# Refining a minibinder against a Panacea domain-containing protein

The target is a Panacea domain-containing protein from Hyphomicrobiales.

Target sequence: MTIRLDTAARFLCEQSGWSISNLQLQKLLYLAQVEHAARCNGAELVGDKFQAWDYGPVIPKLYGRLKMFGAGRVEDVFRDALTLKQESDSHESLATVWSDFGDVAPGELIEVTHWDRGGWAQRYEPGIRSIPIRQTDIIEEARNRSEYADEWRSVIAA

Starting binder sequence: MKRREDFTLKDAYKIAEEVWAEVKKEQPGLNREEKKEAMKKKVNELTDDPEIKEMIFKWIDFL

Predicted complex (target, then binder):
């Protein structure tokens, strides 16, 4: 079962001590969707669709809600979010992504999500906006991240 | 500023983020669209290269 988008978003912001930006949050959520697919046989973490923007994967309704923060830290606009169960697969997926990518600089998060074997790269076309990244693309990315780990781990090792 | 052939998307983001912070500090009363215009003005002062400017302006429009 999916969790609410605001529940996932608030969890990552809380893990950061509310220090991450809209850009970082979008990338971390995408990576969490990939992690959840790997962990849970292709299941969606959130039901919201990612799109392939120039800037990497984005959930448009979350972007619209957070764009008022610009490049600054996201503030708590998620006060009605349901609490994430700590013993759930959704919690484990989000916690793993925070552990692996939470300290990664924004530029490297952009590069990691632009990976040639990832779902964004499969869909992105310059000049065409709003192309969905399908869950089947994300499932394939999860497989590729396991098989070709050396290609992307070096981007975040620095 | 890096040369054009070495200038990357993440370089453009770093500049956009820095300019965003400067405009917020210097002109805190601007609305989002006014802030974008002020940011683009600062970028025009940093470089004349149209390809570098386009990359940075795309990030500004995202912010």
């Amino acid at each position: 079962m999916t969790i609410r988008l605001d529940t996932a978003a608030r969890f990552l912001c809380e893990q950061s001590g509310w220090s991450i930006s809209n850009l970082q949050l979008q990338k971390l959520l995408y990576l969490a969707q990939v992690e959840h697919a790997a962990r849970c046989n292709g299941a969606e973490l959130v039901g919201d669709k990612f799109q392939a923007w120039d800037y990497g994967p984005v959930i448009p309704k979350l972007y619209g809600r957070l764009k008022m923060f610009g490049a600054g830290r996201v503030e708590d606009v998620f006060r009605d979010a349901l609490t994430l169960k700590q013993e759930s697969d959704s919690h484990e997926s989000l916690a793993t992504v925070w552990s692996d990518f939470g300290d990664v600089a924004p530029g490297e998060l952009i590069e990691v999500t632009h990976w040639d074997r990832g779902g964004w790269a499969q869909r992105y076309e310059p000049g065409i906006r709003s192309i969905p990244i399908r869950q089947t693309d994300i499932i394939e990315e999860a497989r590729n991240r396991s098989e070709y780990a050396d290609e992307w781990r070096s981007v975040i090792a620095a | 500023m890096k040369r054009r052939e070495d200038f990357t998307l993440k370089d453009a983001y770093k500049i956009a983020e820095e300019v965003w912070a400067e405009v917020k500090k210097e002109q805190p009363g601007l609305n989002r669209e006014e802030k974008k215009e002020a940011m683009k003005k600062k970028v025009n002062e940093l470089t004349d290269d149209p390809e570098i400017k386009e990359m940075i302006f795309k990030w500004i429009d995202f912010l």

All structures and outcomes here are computed predictions, plausible but not confirmed by measurement.

## 1. Positions 50 and 62

Q: What happens on mutating the binder's proline 50 to glutamate and phenylalanine 62 to glutamine, both in helix 3? Pro50 has no lasting target contact, while Phe62 rests against target Leu23, Trp53, Tyr55 and Tyr63, with a backbone hydrogen bond to Tyr63.

A: The candidate ranks lower than its parent, the starting design, and cannot be placed reliably on the target. Polar glutamine probably suits that largely aromatic patch poorly, though either mutation could be responsible.

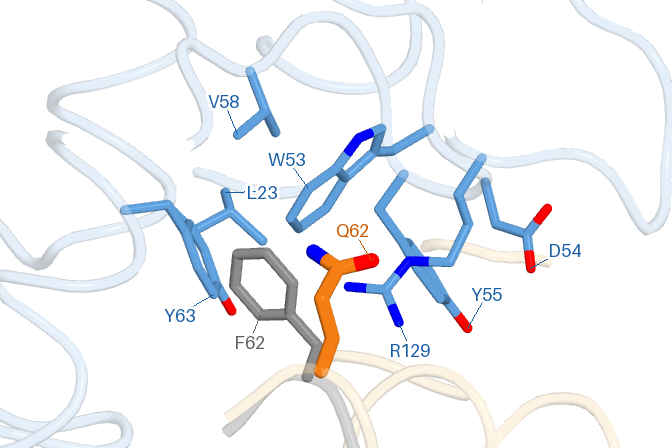
Phenylalanine 62 to glutamine, with the old side chain gray, the new one orange, and target residues including Leu23, Tyr55 and Tyr63 blue. In every panel, a dashed line is a polar contact in that particular model; the text counts only contacts that most of the models share.

## 2. Positions 11, 20 and 25

Q: How does the binder fare with aspartate 11 to glutamate, tryptophan 20 to phenylalanine and lysine 25 to tyrosine? Of these helix 1 residues, only Trp20 steadily touches the target, at Gly70, Ala71 and Gly72.

A: It scores far below the parent, and its placement is uncertain. A glycine-rich loop exposes backbone that a broad indole may cover better than a phenyl ring, but that mutation is not isolated.

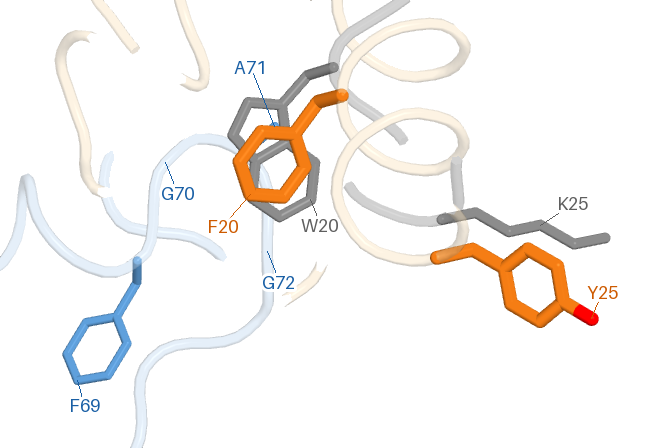
Tryptophan 20 to phenylalanine and lysine 25 to tyrosine, with target Phe69 through Gly72.

## 3. Positions 20, 32 and 62

Q: What about tryptophan 20 to phenylalanine, arginine 32 to lysine and phenylalanine 62 to arginine? The two binder rings cover the target's glycine-rich loop and aromatic patch. Arg32, in binder helix 2, hydrogen-bonds to target Tyr63 and lies against the like-charged Lys67.

A: The predicted effect is strongly negative, and no dependable complex emerges. Burying a charge at position 62 is a plausible cost, and the shorter Lys32 might also miss the hydrogen bond.

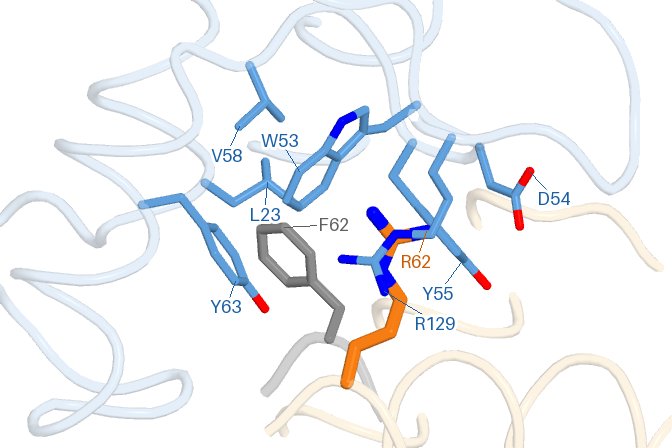
Phenylalanine 62 to arginine, with target Leu23, Trp53, Tyr55 and Tyr63.

## 4. Positions 10 and 13

Q: What follows from lysine 10 to phenylalanine and tyrosine 13 to histidine in binder helix 1? Lys10 touches target Gly107 and forms salt bridges with Glu108 and Glu111, while Tyr13 meets target Leu23, Pro106 and Ile110.

A: The pair is predicted to weaken binding greatly, leaving the new contacts unknown. Phenylalanine cannot form salt bridges, and histidine is rather polar for a hydrophobic surface, so both may contribute.

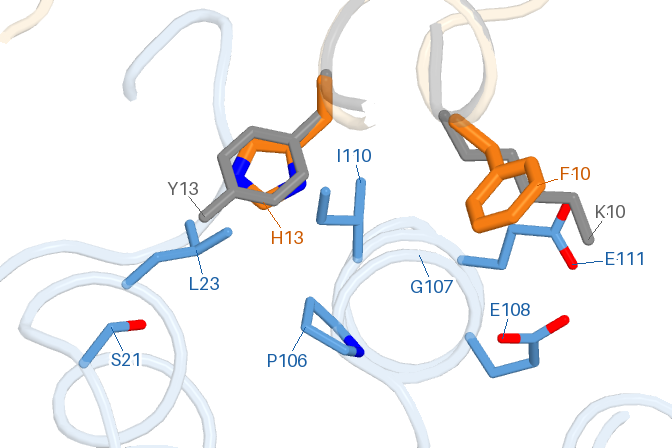
Lysine 10 to phenylalanine and tyrosine 13 to histidine, overlaid on the parent's pose, with target Leu23, Glu108, Ile110 and Glu111.

## 5. Position 13

Q: Binder Tyr13 lies on target Leu23, Pro106 and Ile110. What does tyrosine 13 to methionine do alone?

A: This candidate ranks far lower and has no clear binding position. Hydrophobicity alone seems insufficient here, perhaps because flexible methionine offers a less definite shape.

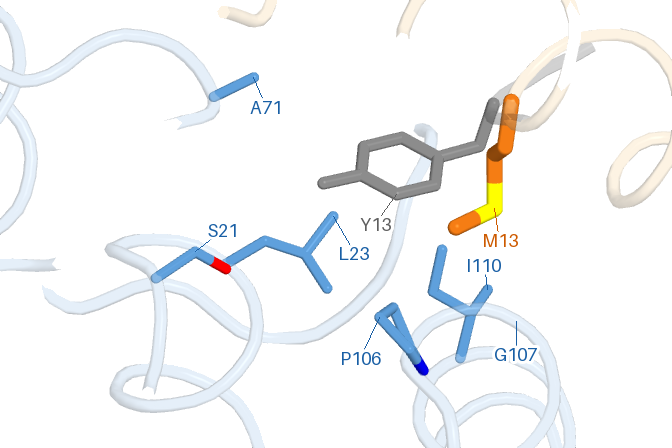
Tyrosine 13 to methionine, with target Leu23, Pro106 and Ile110.

## 6. Position 62

Q: Binder Phe62 sits among target Leu23, Trp53, Tyr55 and Tyr63. How does phenylalanine 62 to leucine compare?

A: It scores below the parent, without a trustworthy fit to the target. Leucine is still nonpolar, but probably lacks the reach and flat face that suit these aromatic neighbors.

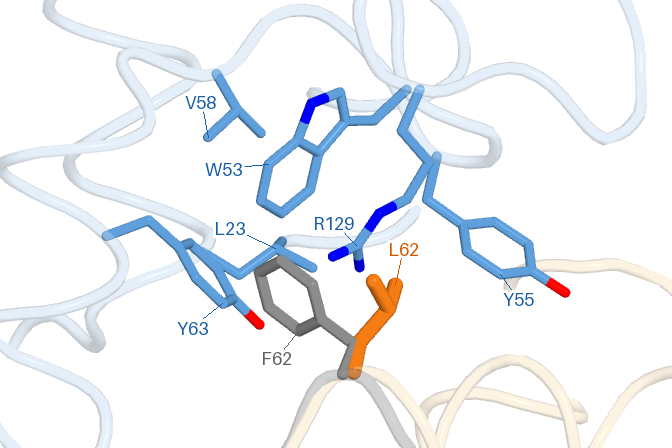
Phenylalanine 62 to leucine, with target Leu23, Trp53, Tyr55 and Tyr63.

## 7. Positions 13, 58 and 62

Q: What comes of tyrosine 13 to serine, lysine 58 to glutamate and phenylalanine 62 to tyrosine? Both binder rings touch target Leu23 and its surroundings. Lys58, in binder helix 3, leans on target Tyr55 and makes a backbone hydrogen bond to it.

A: Predicted binding is much weaker, and the interface is unresolved. Serine removes nonpolar bulk, glutamate reverses a charge and tyrosine adds a hydroxyl, any of which could matter.

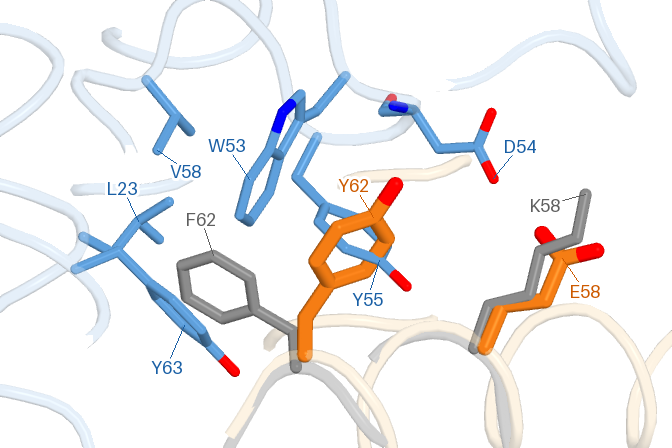
Phenylalanine 62 to tyrosine and lysine 58 to glutamate, overlaid on the parent's pose, with target Asp54, Tyr55 and Tyr63.

## 8. Positions 13, 59 and 62

Q: Where do tyrosine 13 to phenylalanine, tryptophan 59 to phenylalanine and phenylalanine 62 to isoleucine leave the binder? All three original residues touch target Leu23, and Trp59, in helix 3, also reaches target Tyr55 and Ile110.

A: It ranks lower, with its position in doubt. Each replacement is hydrophobic but smaller, so together they may leave gaps around target Leu23.

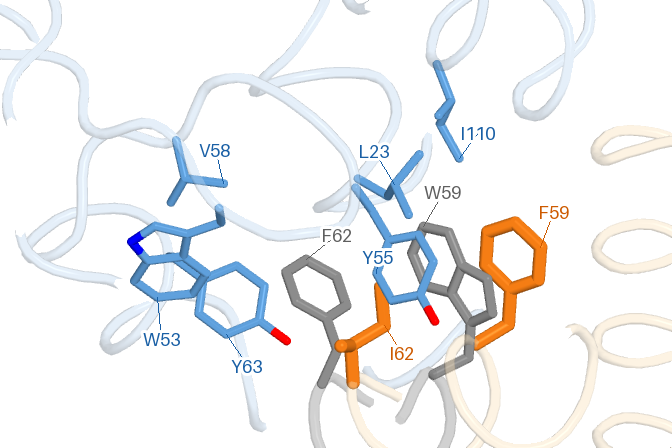
Phenylalanine 62 to isoleucine and tryptophan 59 to phenylalanine, with target Leu23, Tyr55, Tyr63 and Ile110.

## 9. Positions 10 and 63

Q: Binder Lys10 pairs with target Glu108 and Glu111, and the binder's terminal Leu63 touches target Ala71. What is the effect of lysine 10 to arginine with leucine 63 to methionine?

A: The predicted effect is negative, and the complex is too uncertain to show why. Charge and nonpolar character are preserved, which suggests that shape matters at one or both sites.

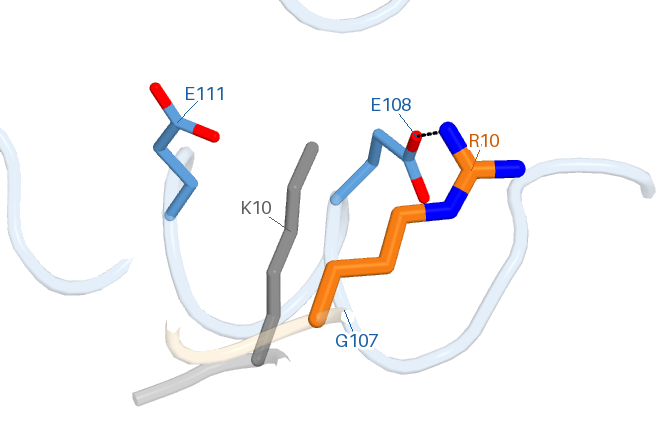
Lysine 10 to arginine, with target Gly107, Glu108 and Glu111.

## 10. Positions 13, 35 and 63

Q: What about tyrosine 13 to isoleucine, lysine 35 to arginine and leucine 63 to phenylalanine? Binder Tyr13 meets target Leu23, Pro106 and Ile110, and binder Leu63 meets target Ala71. Lys35, in binder helix 2, has no regular partner on the target.

A: The candidate ranks higher and becomes the parent. Ile13 keeps only target Ile110, Arg35 gains no steady contact, and binder Phe62 loses target Trp53. Phe63, however, spans target Leu23, Gly70 and Ala71. Its wider coverage may outweigh the losses, although no mutation can be credited separately.

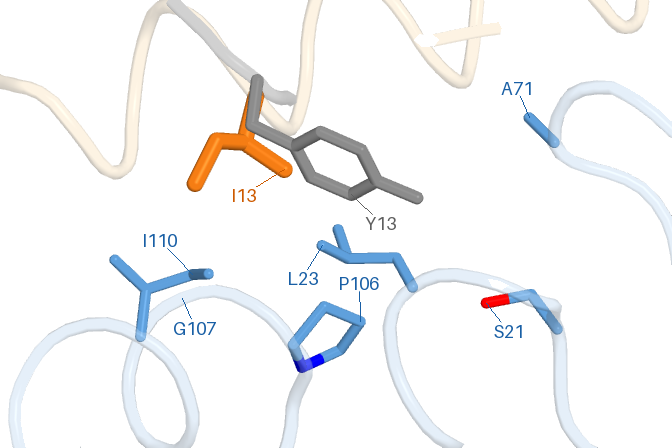
Tyrosine 13 to isoleucine, with target Leu23, Pro106 and Ile110.

## 11. Position 60

Q: Ile60, in binder helix 3, makes no persistent target contact. What does isoleucine 60 to valine do?

A: It scores above the parent and is carried forward. Val60 has no persistent contact either, so contacts do not explain the gain. A smaller side chain might let the binder's helices settle differently.

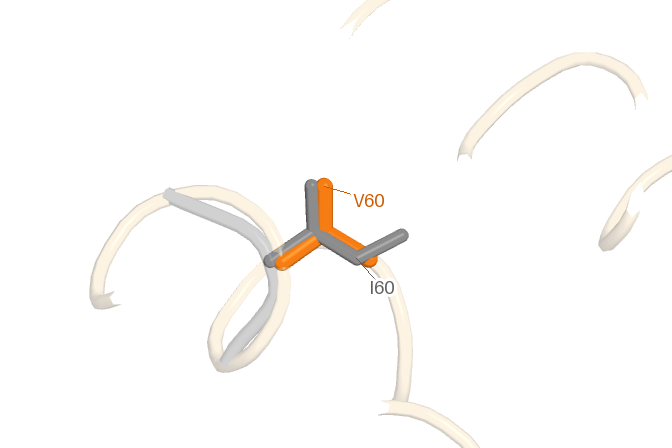
Isoleucine 60 to valine, with no target residue near enough to draw.

## 12. Positions 9 and 22

Q: In binder helix 1, Leu9 only grazes target Ile110 and His114, and Glu22 has no stable target contact. How do leucine 9 to aspartate and glutamate 22 to alanine fare?

A: Together they rank far lower, with no convincing arrangement on the target. Replacing leucine with a charge may disturb the interface edge, though this pair cannot separate the two effects.

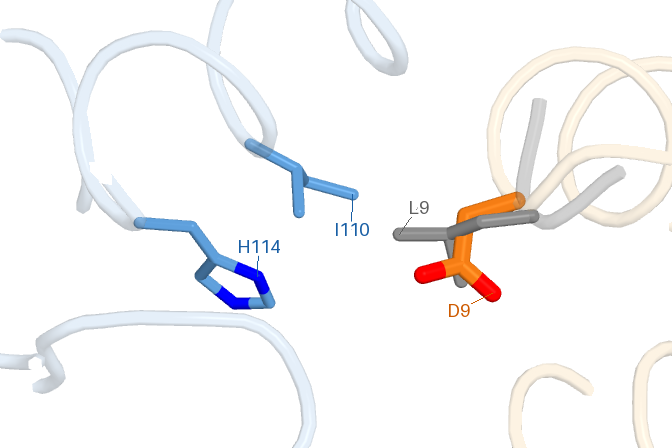
Leucine 9 to aspartate, with target Ile110 and His114.

## 13. Positions 35 and 58

Q: What follows from arginine 35 to lysine and lysine 58 to tyrosine? Binder Arg35 brushes target Met68. Binder Lys58 lies along target Asp54 and Tyr55, with a backbone hydrogen bond to the latter.

A: The mutations are predicted to weaken binding sharply, and their contacts cannot be assigned. A bulky, neutral ring may suit the area around the target's acidic Asp54 less well than lysine, but the reversion at 35 could also contribute.

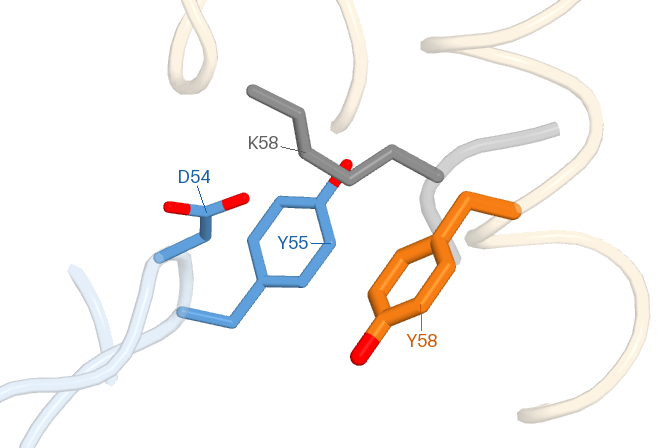
Lysine 58 to tyrosine, with target Asp54 and Tyr55.

## 14. Position 9

Q: What does leucine 9 to aspartate do by itself, where the binder lightly touches target Ile110 and His114?

A: It scores far below the parent and yields no reliable complex. This mutation is enough for a large loss in this parent. Such faint contacts hardly explain it, though aspartate's poor helix-forming tendency might play a part.

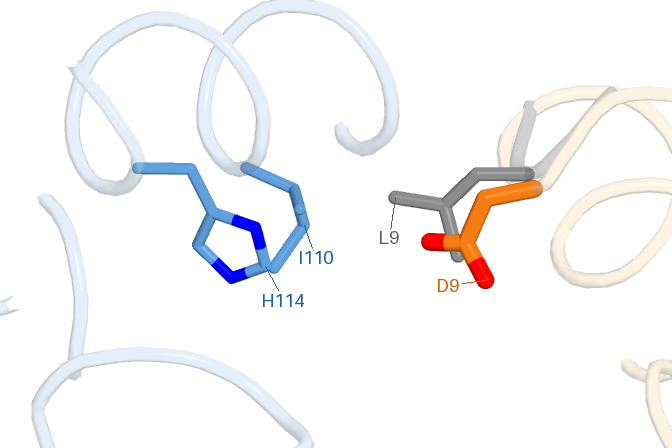
Leucine 9 to aspartate, overlaid on the parent's pose, with target Ile110 and His114.

## 15. Positions 62 and 63

Q: Binder Phe62 contacts target Leu23, Tyr55 and Tyr63, while binder Phe63 covers target Leu23, Gly70 and Ala71. What happens with phenylalanine 62 to tryptophan and phenylalanine 63 to leucine?

A: The candidate ranks lower. Trp62 keeps the old contacts and adds target Asn22, but Leu63 loses target Leu23, and binder Lys58 loses its backbone hydrogen bond to target Tyr55. Those losses probably outweigh the addition.

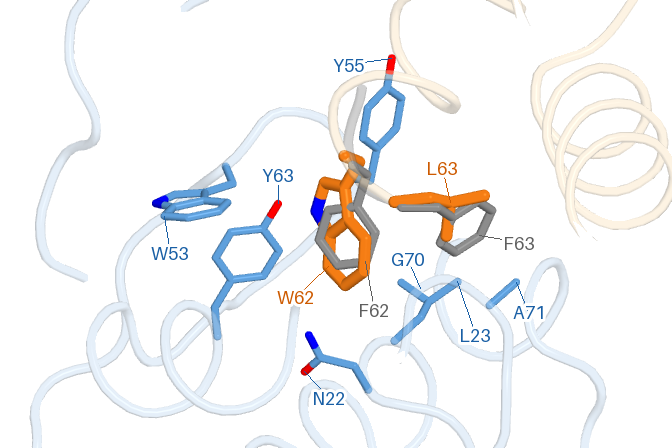
Phenylalanine 62 to tryptophan and phenylalanine 63 to leucine, with target Asn22, Leu23, Tyr55 and Ala71.

## 16. Positions 10, 20 and 63

Q: How does the binder respond to lysine 10 to glutamate, tryptophan 20 to phenylalanine and phenylalanine 63 to isoleucine? Lys10 forms salt bridges with target Glu108 and Glu111, and both rings lie on target Gly70 and Ala71.

A: The predicted effect is strongly negative, with no settled binding geometry. The target's glutamates would likely repel Glu10, and the smaller side chains may cover less of the loop.

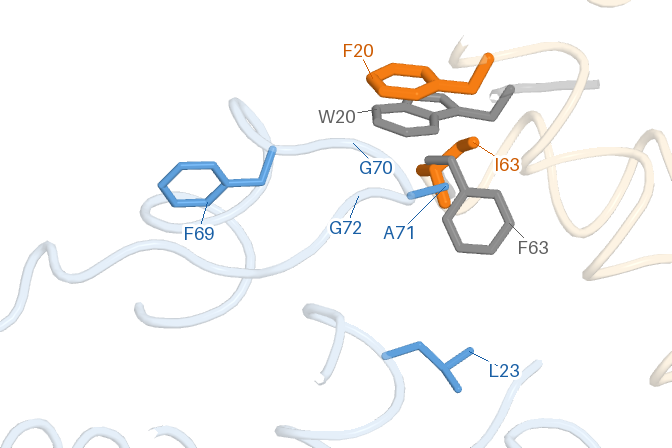
Tryptophan 20 to phenylalanine and phenylalanine 63 to isoleucine, with target Leu23 and Phe69 through Gly72.

## 17. Position 22

Q: Binder Glu22 has no consistent contact with the target. What does glutamate 22 to alanine do alone?

A: It ranks about level with the parent and is not kept. Ala22 likewise has no steady partner, which supports Asp9 as the source of the loss in candidate 12.

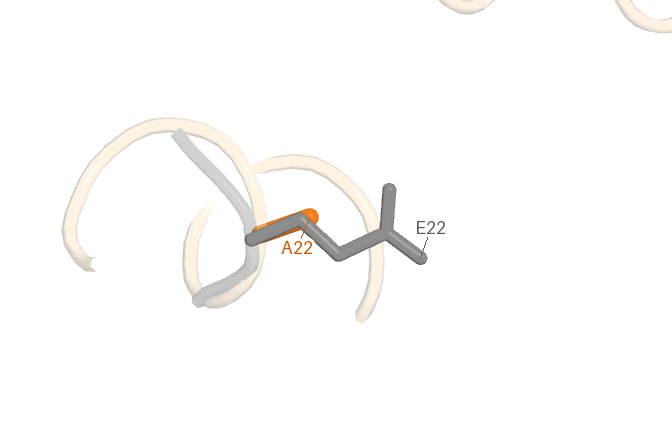
Glutamate 22 to alanine, with no target residue close enough to show.

## 18. Positions 9 and 24

Q: What comes of leucine 9 to aspartate with lysine 24 to glutamate, both in binder helix 1? Leu9 skims target Ile110 and His114, and Lys24 has no lasting target contact.

A: The pair is predicted to strengthen binding, and this candidate becomes the parent. Neither new residue steadily touches the target, so their contacts offer no explanation. Only Glu24 separates this from candidate 14, so it reverses the outcome when Asp9 is present, perhaps through charge interactions within the binder. Its effect alone is unknown.

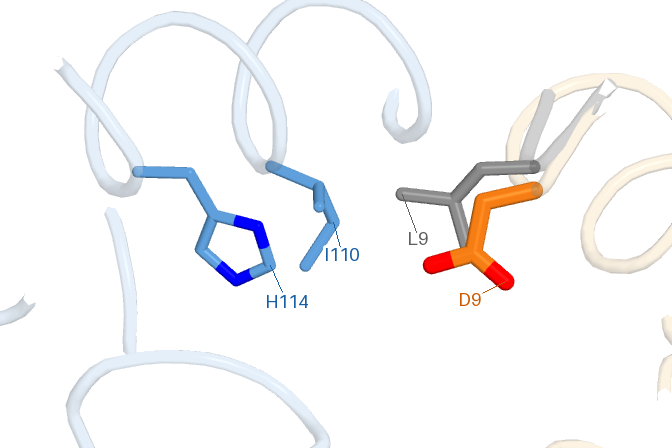
Leucine 9 to aspartate, shown with target Ile110 and His114.

## 19. Position 62

Q: Binder Phe62 touches target Leu23, Tyr55 and Tyr63, with a backbone hydrogen bond to Tyr63. How does phenylalanine 62 to tryptophan fare alone?

A: It scores below the parent. Trp62 retains those contacts and adds target Asn22, while binder Ile13 shifts from target Ile110 to Leu23. Binder Glu17 loses target Ala71, and binder Lys58 loses a hydrogen bond to the backbone of target Asp54. The larger ring seems to nudge the rest of the interface out of place.

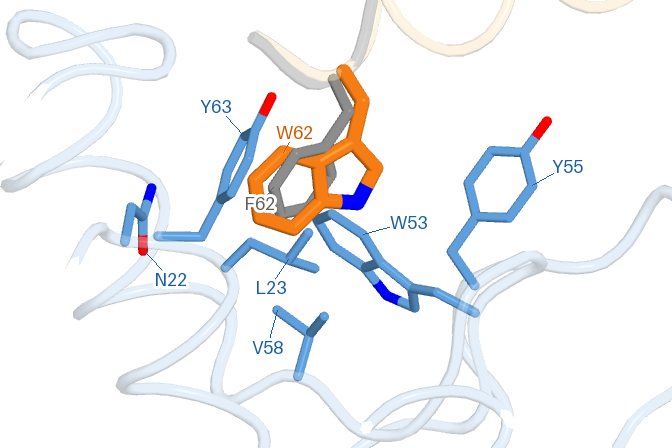
Phenylalanine 62 to tryptophan, with target Asn22, Leu23, Tyr55 and Tyr63.

## What the predictions favor

Candidate 18 is the best design, ranking far above the start with a confidently predicted interface. It carries leucine 9 to aspartate, tyrosine 13 to isoleucine, lysine 24 to glutamate, lysine 35 to arginine, isoleucine 60 to valine and leucine 63 to phenylalanine.

Final binder sequence: MKRREDFTDKDAIKIAEEVWAEVEKEQPGLNREERKEAMKKKVNELTDDPEIKEMIFKWVDFF

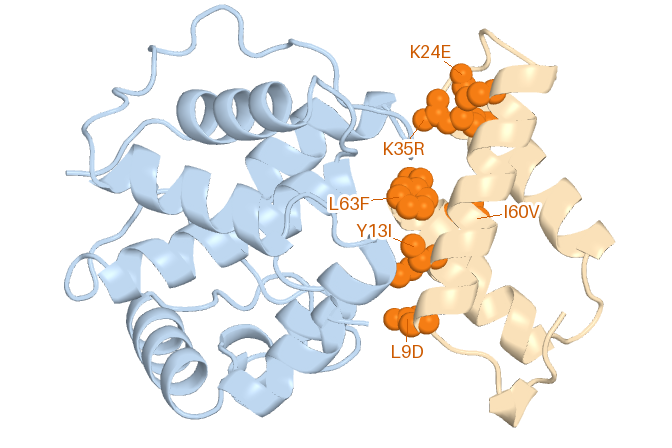
The final complex, with the target pale blue, the binder pale orange and side chains that differ from the start as orange spheres.

The predictions favor an aromatic cluster of binder Trp59, Phe62 and Phe63 around target Leu23. The evidence is clearest at 62, where phenylalanine outranks both leucine and tryptophan beside target Tyr55 and Tyr63. Binder Trp20 lays a broad ring on the target's glycine-rich loop, next to binder Glu17 on target Ala71 and Pro106, while binder Ile13 offers a compact hydrophobic group to target Ile110.

Around this core, binder Lys10 pairs with target Glu108 and Glu111, Lys58 hydrogen-bonds to target Asp54 and Tyr55, and Arg32 to target Tyr63. The preferences at binder positions 10, 20, 32, 58, 59 and 63 are tentative, because these change only in combination. Positions without steady contacts also count, as Val60 shows.

The predictions argue against methionine at binder position 13, aspartate at 9 without Glu24, and resizing Phe62. Less directly, they discourage polar replacements at 13 or 62, smaller side chains at 20, 59 or 63, and removing the positive charge at 10 or 58.